Engineering an antibody Fv against Mycoplasma ribosomal protein uL29

This site on uL29, a protein of the large ribosomal subunit of Mycoplasma, posed a problem of mixed chemistry. Its largely helical surface placed nonpolar side chains among acidic and basic ones, so a binder had to cover greasy patches without stranding charges away from water. All structures and binding outcomes here were computed, not measured.

Target sequence: MIKDLRGYETQEVKNMIIKLKAKLLENRFKLVQGELTNTAIFKETRRTIAQLLTILRERNEKLTAKDWQHYKEISDKKE

Starting Fv: VH: EVQLQQPGPVLVKPGASVRMSCKASGYTFTSHWMNWVKQSHGKSLEWIGIILTRVGYTKYNQKFKGKATLTVDTSSSTAYMELNSLTSEDSAVYYCTRALKGYYPSHAMDYWGQGTSVTVSS VL: DVVLTQTPLSLPVNIGDQASISCKSTKSISGGSPYYSLDWYLQKPGQSPQLLIYLISNRYSGVPDRFSGSGSGTDFTLKISRVEAEDLGVYYCFQVGSPKTFGSGTKLEIK

Numbering runs sequentially along each chain, not by an antibody scheme. Binder residues are marked HC (heavy chain) or LC (light chain), and unmarked residues belong to the target.

In the starting model, HC Trp33 lay against Tyr8 and Met16, HC Val55 against Leu20, Glu44 and Thr45, and HC Tyr57 against Met16 and Lys19. HC Lys59 paired with Glu12, while LC Tyr35 covered Gly7, Tyr8 and Glu9. Each variant was made from, and compared with, the best design so far, called the working design.

With HC R54D/Y104S/P105L present, the binder's hold was predicted to loosen. HC Arg54 had touched Met1 and hydrogen bonded to Thr48 and Gln51, HC Pro105 had rested on Asp4, and HC Tyr104 had grazed Gly7. The variant could not be placed reliably. A new carboxylate near Asp4 and Glu44 may have been unfavorable, but the three mutations were not separated.

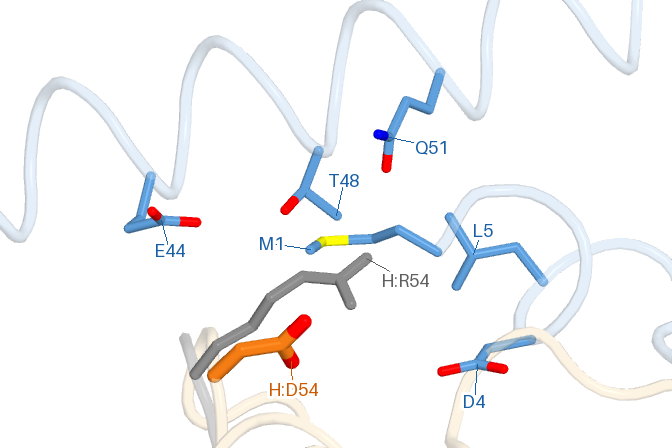
Overlay of HC R54D near Met1, Asp4, Glu44, Thr48 and Gln51, with the old side chain gray, the new one orange and target residues blue. Throughout, dashed lines are the polar contacts of just the one model drawn; some don't hold up in repeat predictions, and the text doesn't count them.

The HC A99R/S106K change increased the predicted affinity. HC Ala99 had made no lasting contact, whereas arginine reached far enough to hydrogen bond with the Asp4 backbone and with Tyr8. HC position 106 gave up a faint touch on Tyr8, and LC Tyr35 gained packing against Arg59. The new hydrogen bonds offered a plausible, though not isolated, explanation. This variant became the working design.

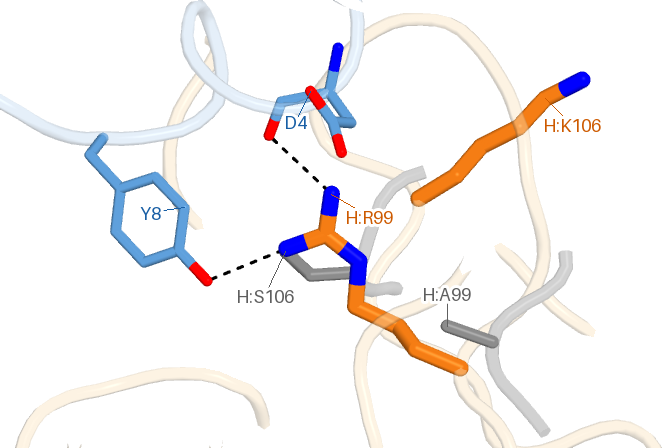
HC A99R/S106K with target Asp4 and Tyr8.

Compared with the working design, HC W33I produced far looser predicted binding. The indole had covered Tyr8 and Met16 while donating a hydrogen bond to Asp4, and with isoleucine no dependable pose emerged. Hydrophobicity alone was apparently insufficient, since isoleucine offers neither a broad flat face nor a donor.

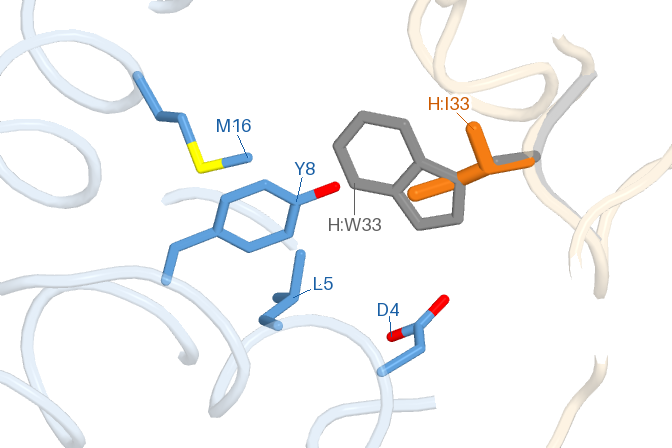
Overlay of HC W33I with target Asp4, Leu5, Tyr8 and Met16.

When HC S31L and LC Y36N were applied, computed binding went down. HC Ser31 had only brushed Met1, as LC Tyr36 had Glu9, and the variant's placement was uncertain. Such marginal contacts did not explain the loss.

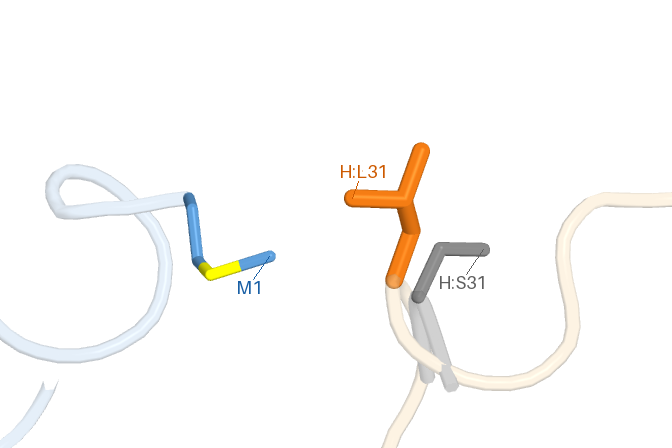
HC S31L beside target Met1.

The modelled interaction of the HC S31D variant lost strength against the working design. Where serine had skimmed Met1, aspartate skimmed Asp4, and Asp4 lost both its hydrogen bond from HC Trp33 and its salt bridge with HC Arg54. Repulsion between carboxylates may have disturbed these bonds, although it could not account for the preceding leucine variant.

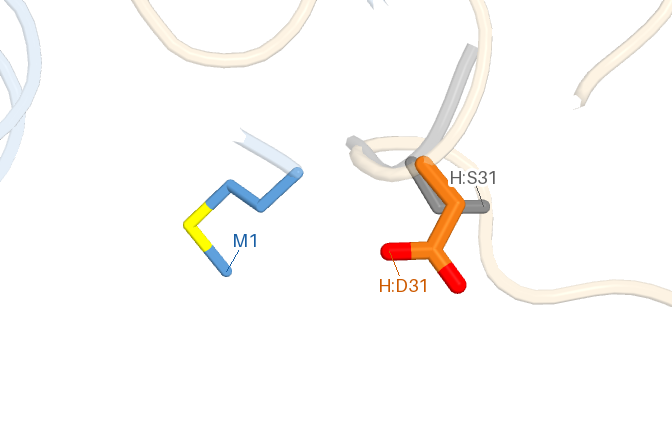
HC S31D beside target Met1.

Provided HC K101T/Y103E was present, the binder's hold was expected to tighten. HC Lys101 had lacked a steady partner, but threonine hydrogen bonded to Asp4. HC Tyr103 had leaned on Lys3, and glutamate turned that contact into a salt bridge. Together these matched polar pairs seemingly outweighed the loss of the HC Trp33 bond to Asp4 and of HC Arg54 contacts with Asp4 and Glu44. Both mutations were kept.

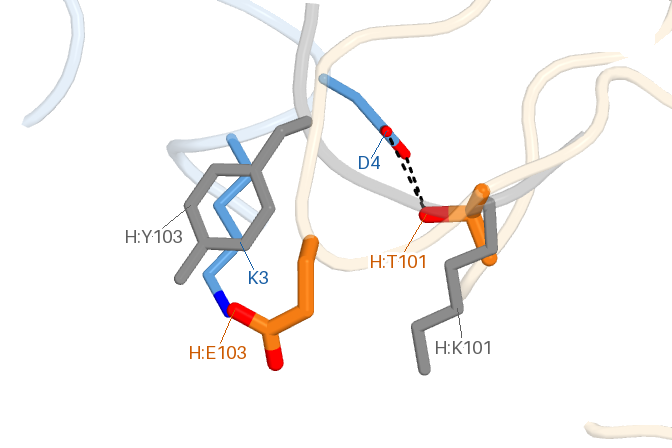
Overlay of HC K101T/Y103E with target Lys3 and Asp4.

Within the binder, LC Y36R raised the predicted affinity and was carried forward. By this stage LC Tyr36 both packed against Glu9 and hydrogen bonded to it, yet arginine made no persistent contact. The contacts therefore did not explain the gain, though longer-range attraction to Glu9 was one possibility.

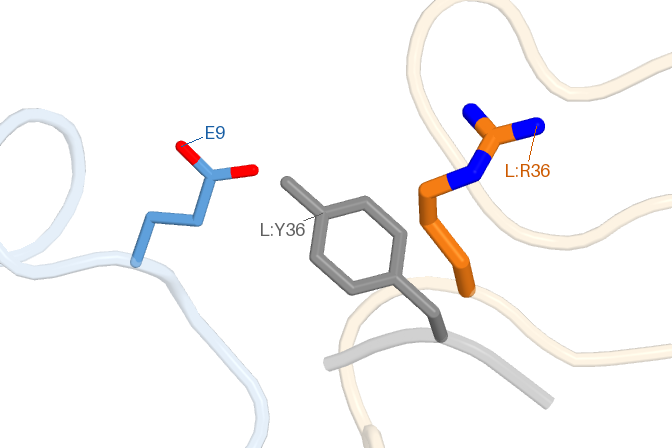
LC Y36R near target Glu9.

HC R99V/E103Y with LC Y35Q gave much looser computed binding than the working design. HC Val99 lost the arginine's bonds to Asp4 and Tyr8, and LC Gln35 kept none of the tyrosine's contacts with Gly7, Tyr8, Glu9 and Arg59. HC Tyr103 traded the Lys3 salt bridge for packing and a backbone hydrogen bond to Asp4. HC Thr101 and HC Pro105 also lost contacts. Despite gains elsewhere, the grip on the target's N-terminal stretch appeared to have weakened at several points together.

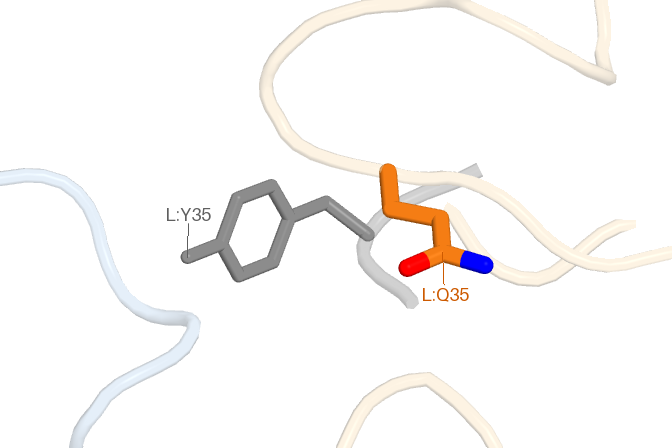
Overlay of LC Y35Q, with no target residue near enough to draw.

When HC K106S and LC Y35W/K100Y were introduced, predicted binding went up. LC Trp35 still covered Gly7, Tyr8 and Glu9, and it lay against Arg59 where tyrosine had made a hydrogen bond. The larger ring plausibly suited the exposed backbone at glycine and the nearby arginine, but its contribution was not isolated. LC Tyr100 grazed Tyr8, which lysine had not steadily reached, and HC position 106 remained without a partner. HC Trp33 gained packing with Asp4 and LC Pro34 with Gly7, while HC Arg99 lost its bond to Tyr8. All three mutations entered the working design.

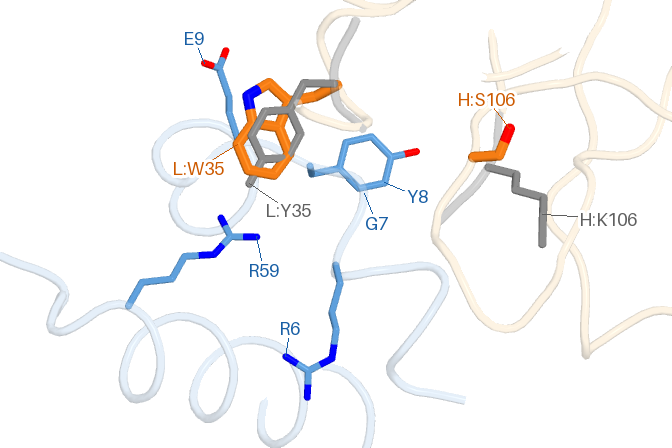
LC Y35W and HC K106S with target Arg6, Gly7, Tyr8, Glu9 and Arg59.

With HC Y57K and LC Y100H present, the hold was predicted to loosen greatly. HC Tyr57 had lain across Met16, Lys19 and Leu20. The binder now adopted a different pose, with HC Lys57 forming a salt bridge to Asp4 and LC position 100 brushing Met1 instead of Tyr8. A new ion pair was apparently poor compensation for abandoning that largely nonpolar patch.

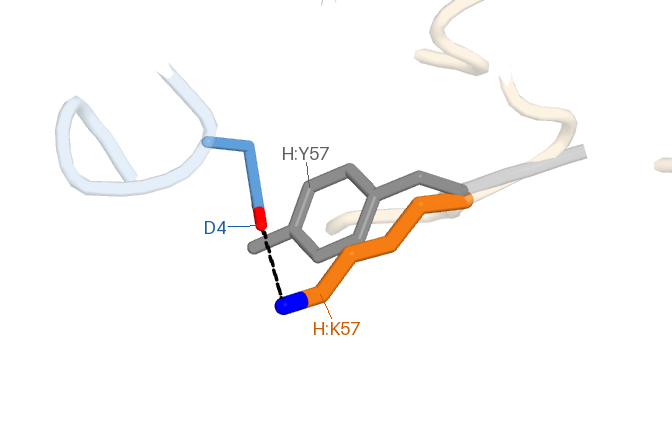
Overlay of HC Y57K with target Asp4.

The combination of HC R99K and LC P34Y decreased the modelled affinity. Lysine formed a salt bridge with Asp4 in place of arginine's packing and hydrogen bond to the backbone, and LC Tyr34 scarcely reached Gly7, where proline had sat closely. Packing also lapsed between HC Trp33 and Asp4, HC Tyr57 and Leu20, and LC Trp35 and Arg59, although HC Thr101 gained some with Asp4. Conserving charge did not preserve the fit, and either mutation could have been responsible.

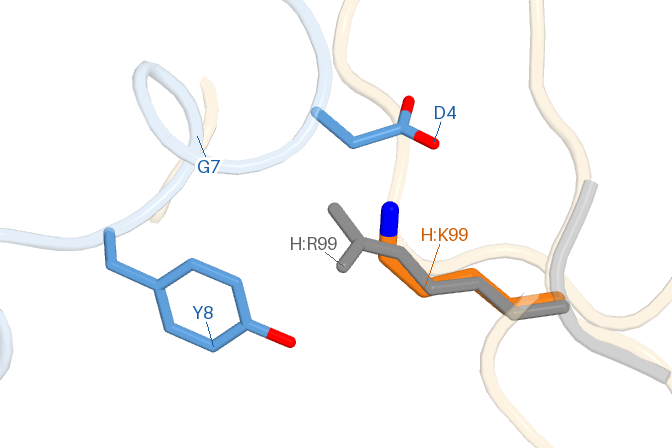
HC R99K with target Asp4, Gly7 and Tyr8.

Relative to the working design, HC R54T/Y57H produced far weaker predicted binding, with no trustworthy pose. HC Arg54 had by now only glancing contacts, including Asp4, Glu44 and Thr48, whereas HC Tyr57 had been seated on Met16, Lys19 and Leu20. The smaller, more polar histidine probably covered that patch poorly, though removing the arginine may also have mattered.

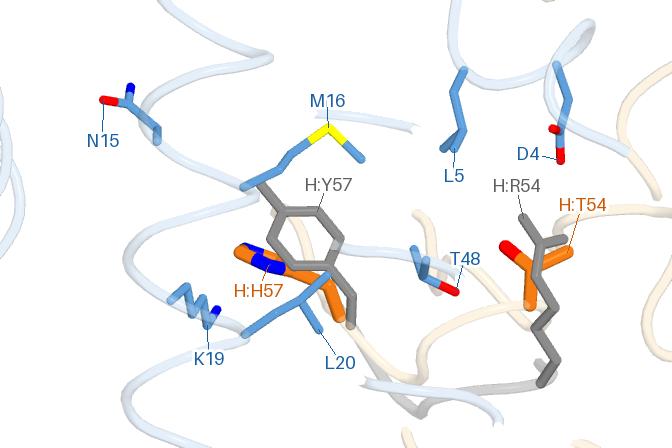
Overlay of HC R54T/Y57H with target Asp4, Met16, Lys19, Leu20 and Thr48.

When HC L52N was applied, computed binding fell steeply, and the model found no convincing arrangement. The leucine had only lightly touched Asp4, Leu5 and Thr48, too little to explain so large an effect. It may have excluded water or supported its own loop, tasks for which a polar amide is less suited.

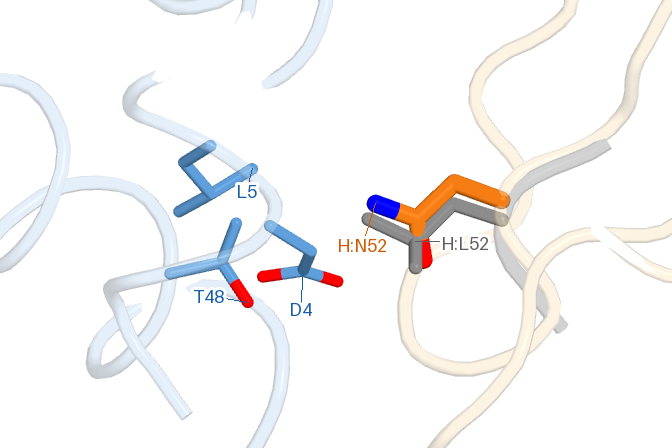
Overlay of HC L52N with target Asp4, Leu5 and Thr48.

The predicted interaction of the variant carrying HC R99K and LC P34Y/Y100W lost strength. HC Lys99 again exchanged the bond to the Asp4 backbone for a salt bridge, and LC Tyr34 again only skimmed Gly7. LC Trp100 touched Tyr8 as faintly as tyrosine had. HC Trp33 lost Met16 and gained Leu5, while HC Arg54 paired with Glu44. The larger ring at LC position 100 thus did not rescue the other two mutations.

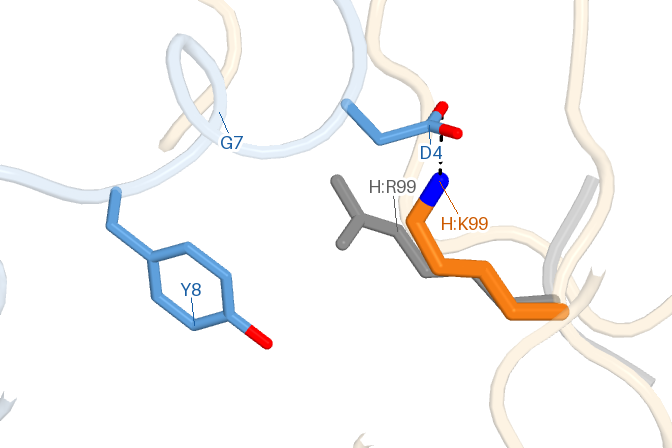
HC R99K in this variant, beside target Asp4, Gly7 and Tyr8.

With HC Y57E in place, the binder's hold was expected to loosen sharply. The ring that had covered Met16, Lys19 and Leu20 was gone, and no reliable pose remained. Glutamate might in principle have paired with Lys19, but this result, alongside the lysine and histidine variants, suggested that the patch called for nonpolar surface more than charge.

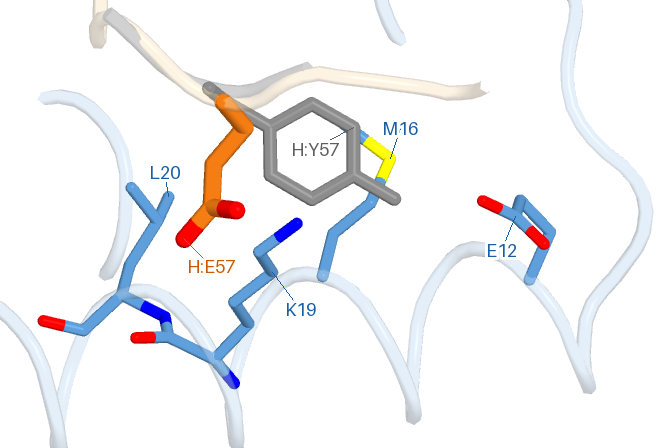
Overlay of HC Y57E with target Glu12, Met16, Lys19 and Leu20.

The HC I50N/L52A/R99Y change greatly decreased the predicted affinity and left the binder's position unresolved. It removed the arginine that held Asp4, along with aliphatic side chains that had grazed Tyr8 (HC Ile50) and Asp4, Leu5 and Thr48 (HC Leu52). The result agreed with the earlier sensitivity of HC position 52, without showing which mutation cost most.

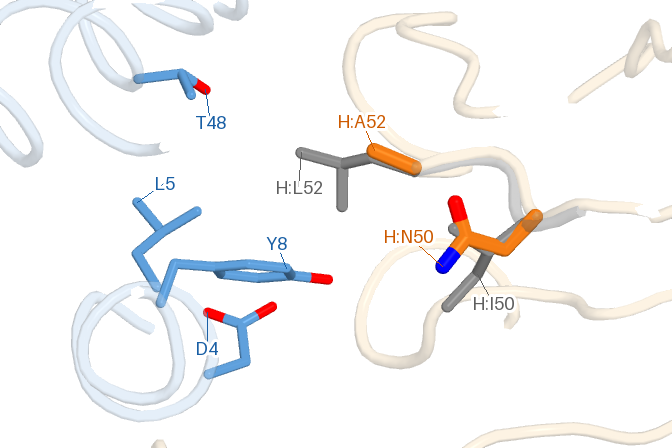
Overlay of HC I50N/L52A with target Asp4, Leu5, Tyr8 and Thr48.

HC L52F/R54S/Y57F, compared with the working design, produced far looser modelled binding. HC Phe57 retained tyrosine's packing partners, HC Phe52 pressed against Leu5, Tyr8 and Met16 where leucine had made only light contacts, and HC Ser54 kept some of arginine's faint ones. HC Arg99 regained its bond to Tyr8. However, HC Trp33 shifted from Met16 toward Met1 and Leu5, HC Val55 lost Leu20, and HC Lys59 lost its packing with Glu12. The bulkier HC Phe52 may have displaced its neighbors, though the missing charge or hydroxyl could also have contributed.

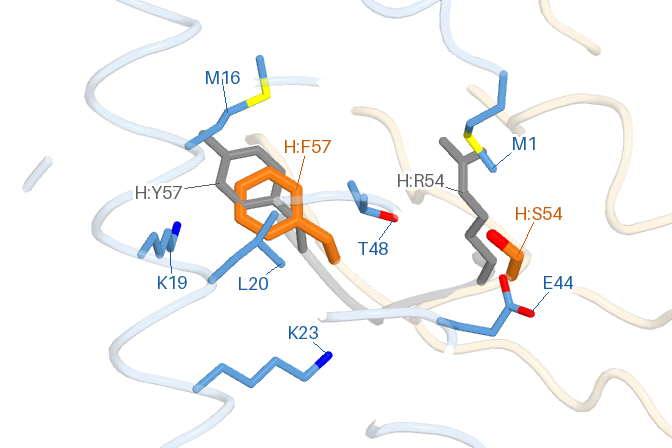
HC R54S/Y57F with target Met1, Met16, Lys19, Leu20 and Glu44.

The best design overall carried HC A99R/K101T/Y103E and LC Y35W/Y36R/K100Y, with HC position 106 restored to serine. Its interface was modelled with confidence, and it was predicted to bind far better than the starting Fv.

Final sequence: VH: EVQLQQPGPVLVKPGASVRMSCKASGYTFTSHWMNWVKQSHGKSLEWIGIILTRVGYTKYNQKFKGKATLTVDTSSSTAYMELNSLTSEDSAVYYCTRRLTGEYPSHAMDYWGQGTSVTVSS VL: DVVLTQTPLSLPVNIGDQASISCKSTKSISGGSPWRSLDWYLQKPGQSPQLLIYLISNRYSGVPDRFSGSGSGTDFTLKISRVEAEDLGVYYCFQVGSPYTFGSGTKLEIK

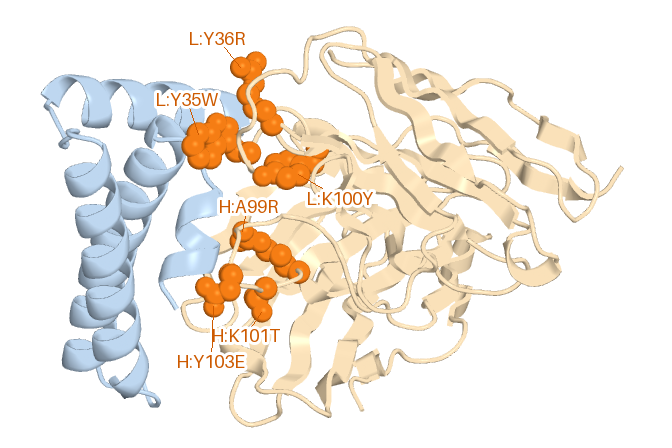
The whole final complex, with the target pale blue, the binder pale orange and side chains that differ from the start as orange spheres.

The predictions favored a binder that combined broad aromatic packing with well-placed polar groups. Packing came from tryptophan at HC 33 over Tyr8 and Met16, tyrosine at HC 57 over Met16, Lys19 and Leu20, valine at HC 55 against Leu20, and tryptophan at LC 35 across Gly7 to Glu9 and Arg59. Prolines at LC 34 and HC 105, with histidine at HC 107, closed around Gly7. The favored polar partners were arginine at HC 99 for the Asp4 backbone, glutamate at HC 103 for Lys3, lysine at HC 59 for Glu12 and threonine at HC 58 for Lys19, although none of these was tested alone. Leucine at HC 52 and arginine at LC 36 were also preferred despite little direct contact. The predictions argued against charge at HC 57, isoleucine at HC 33, asparagine at HC 52 and an acid at HC 31, and against the combinations that replaced HC Arg54, HC Arg99 or the aromatic ring at LC 35.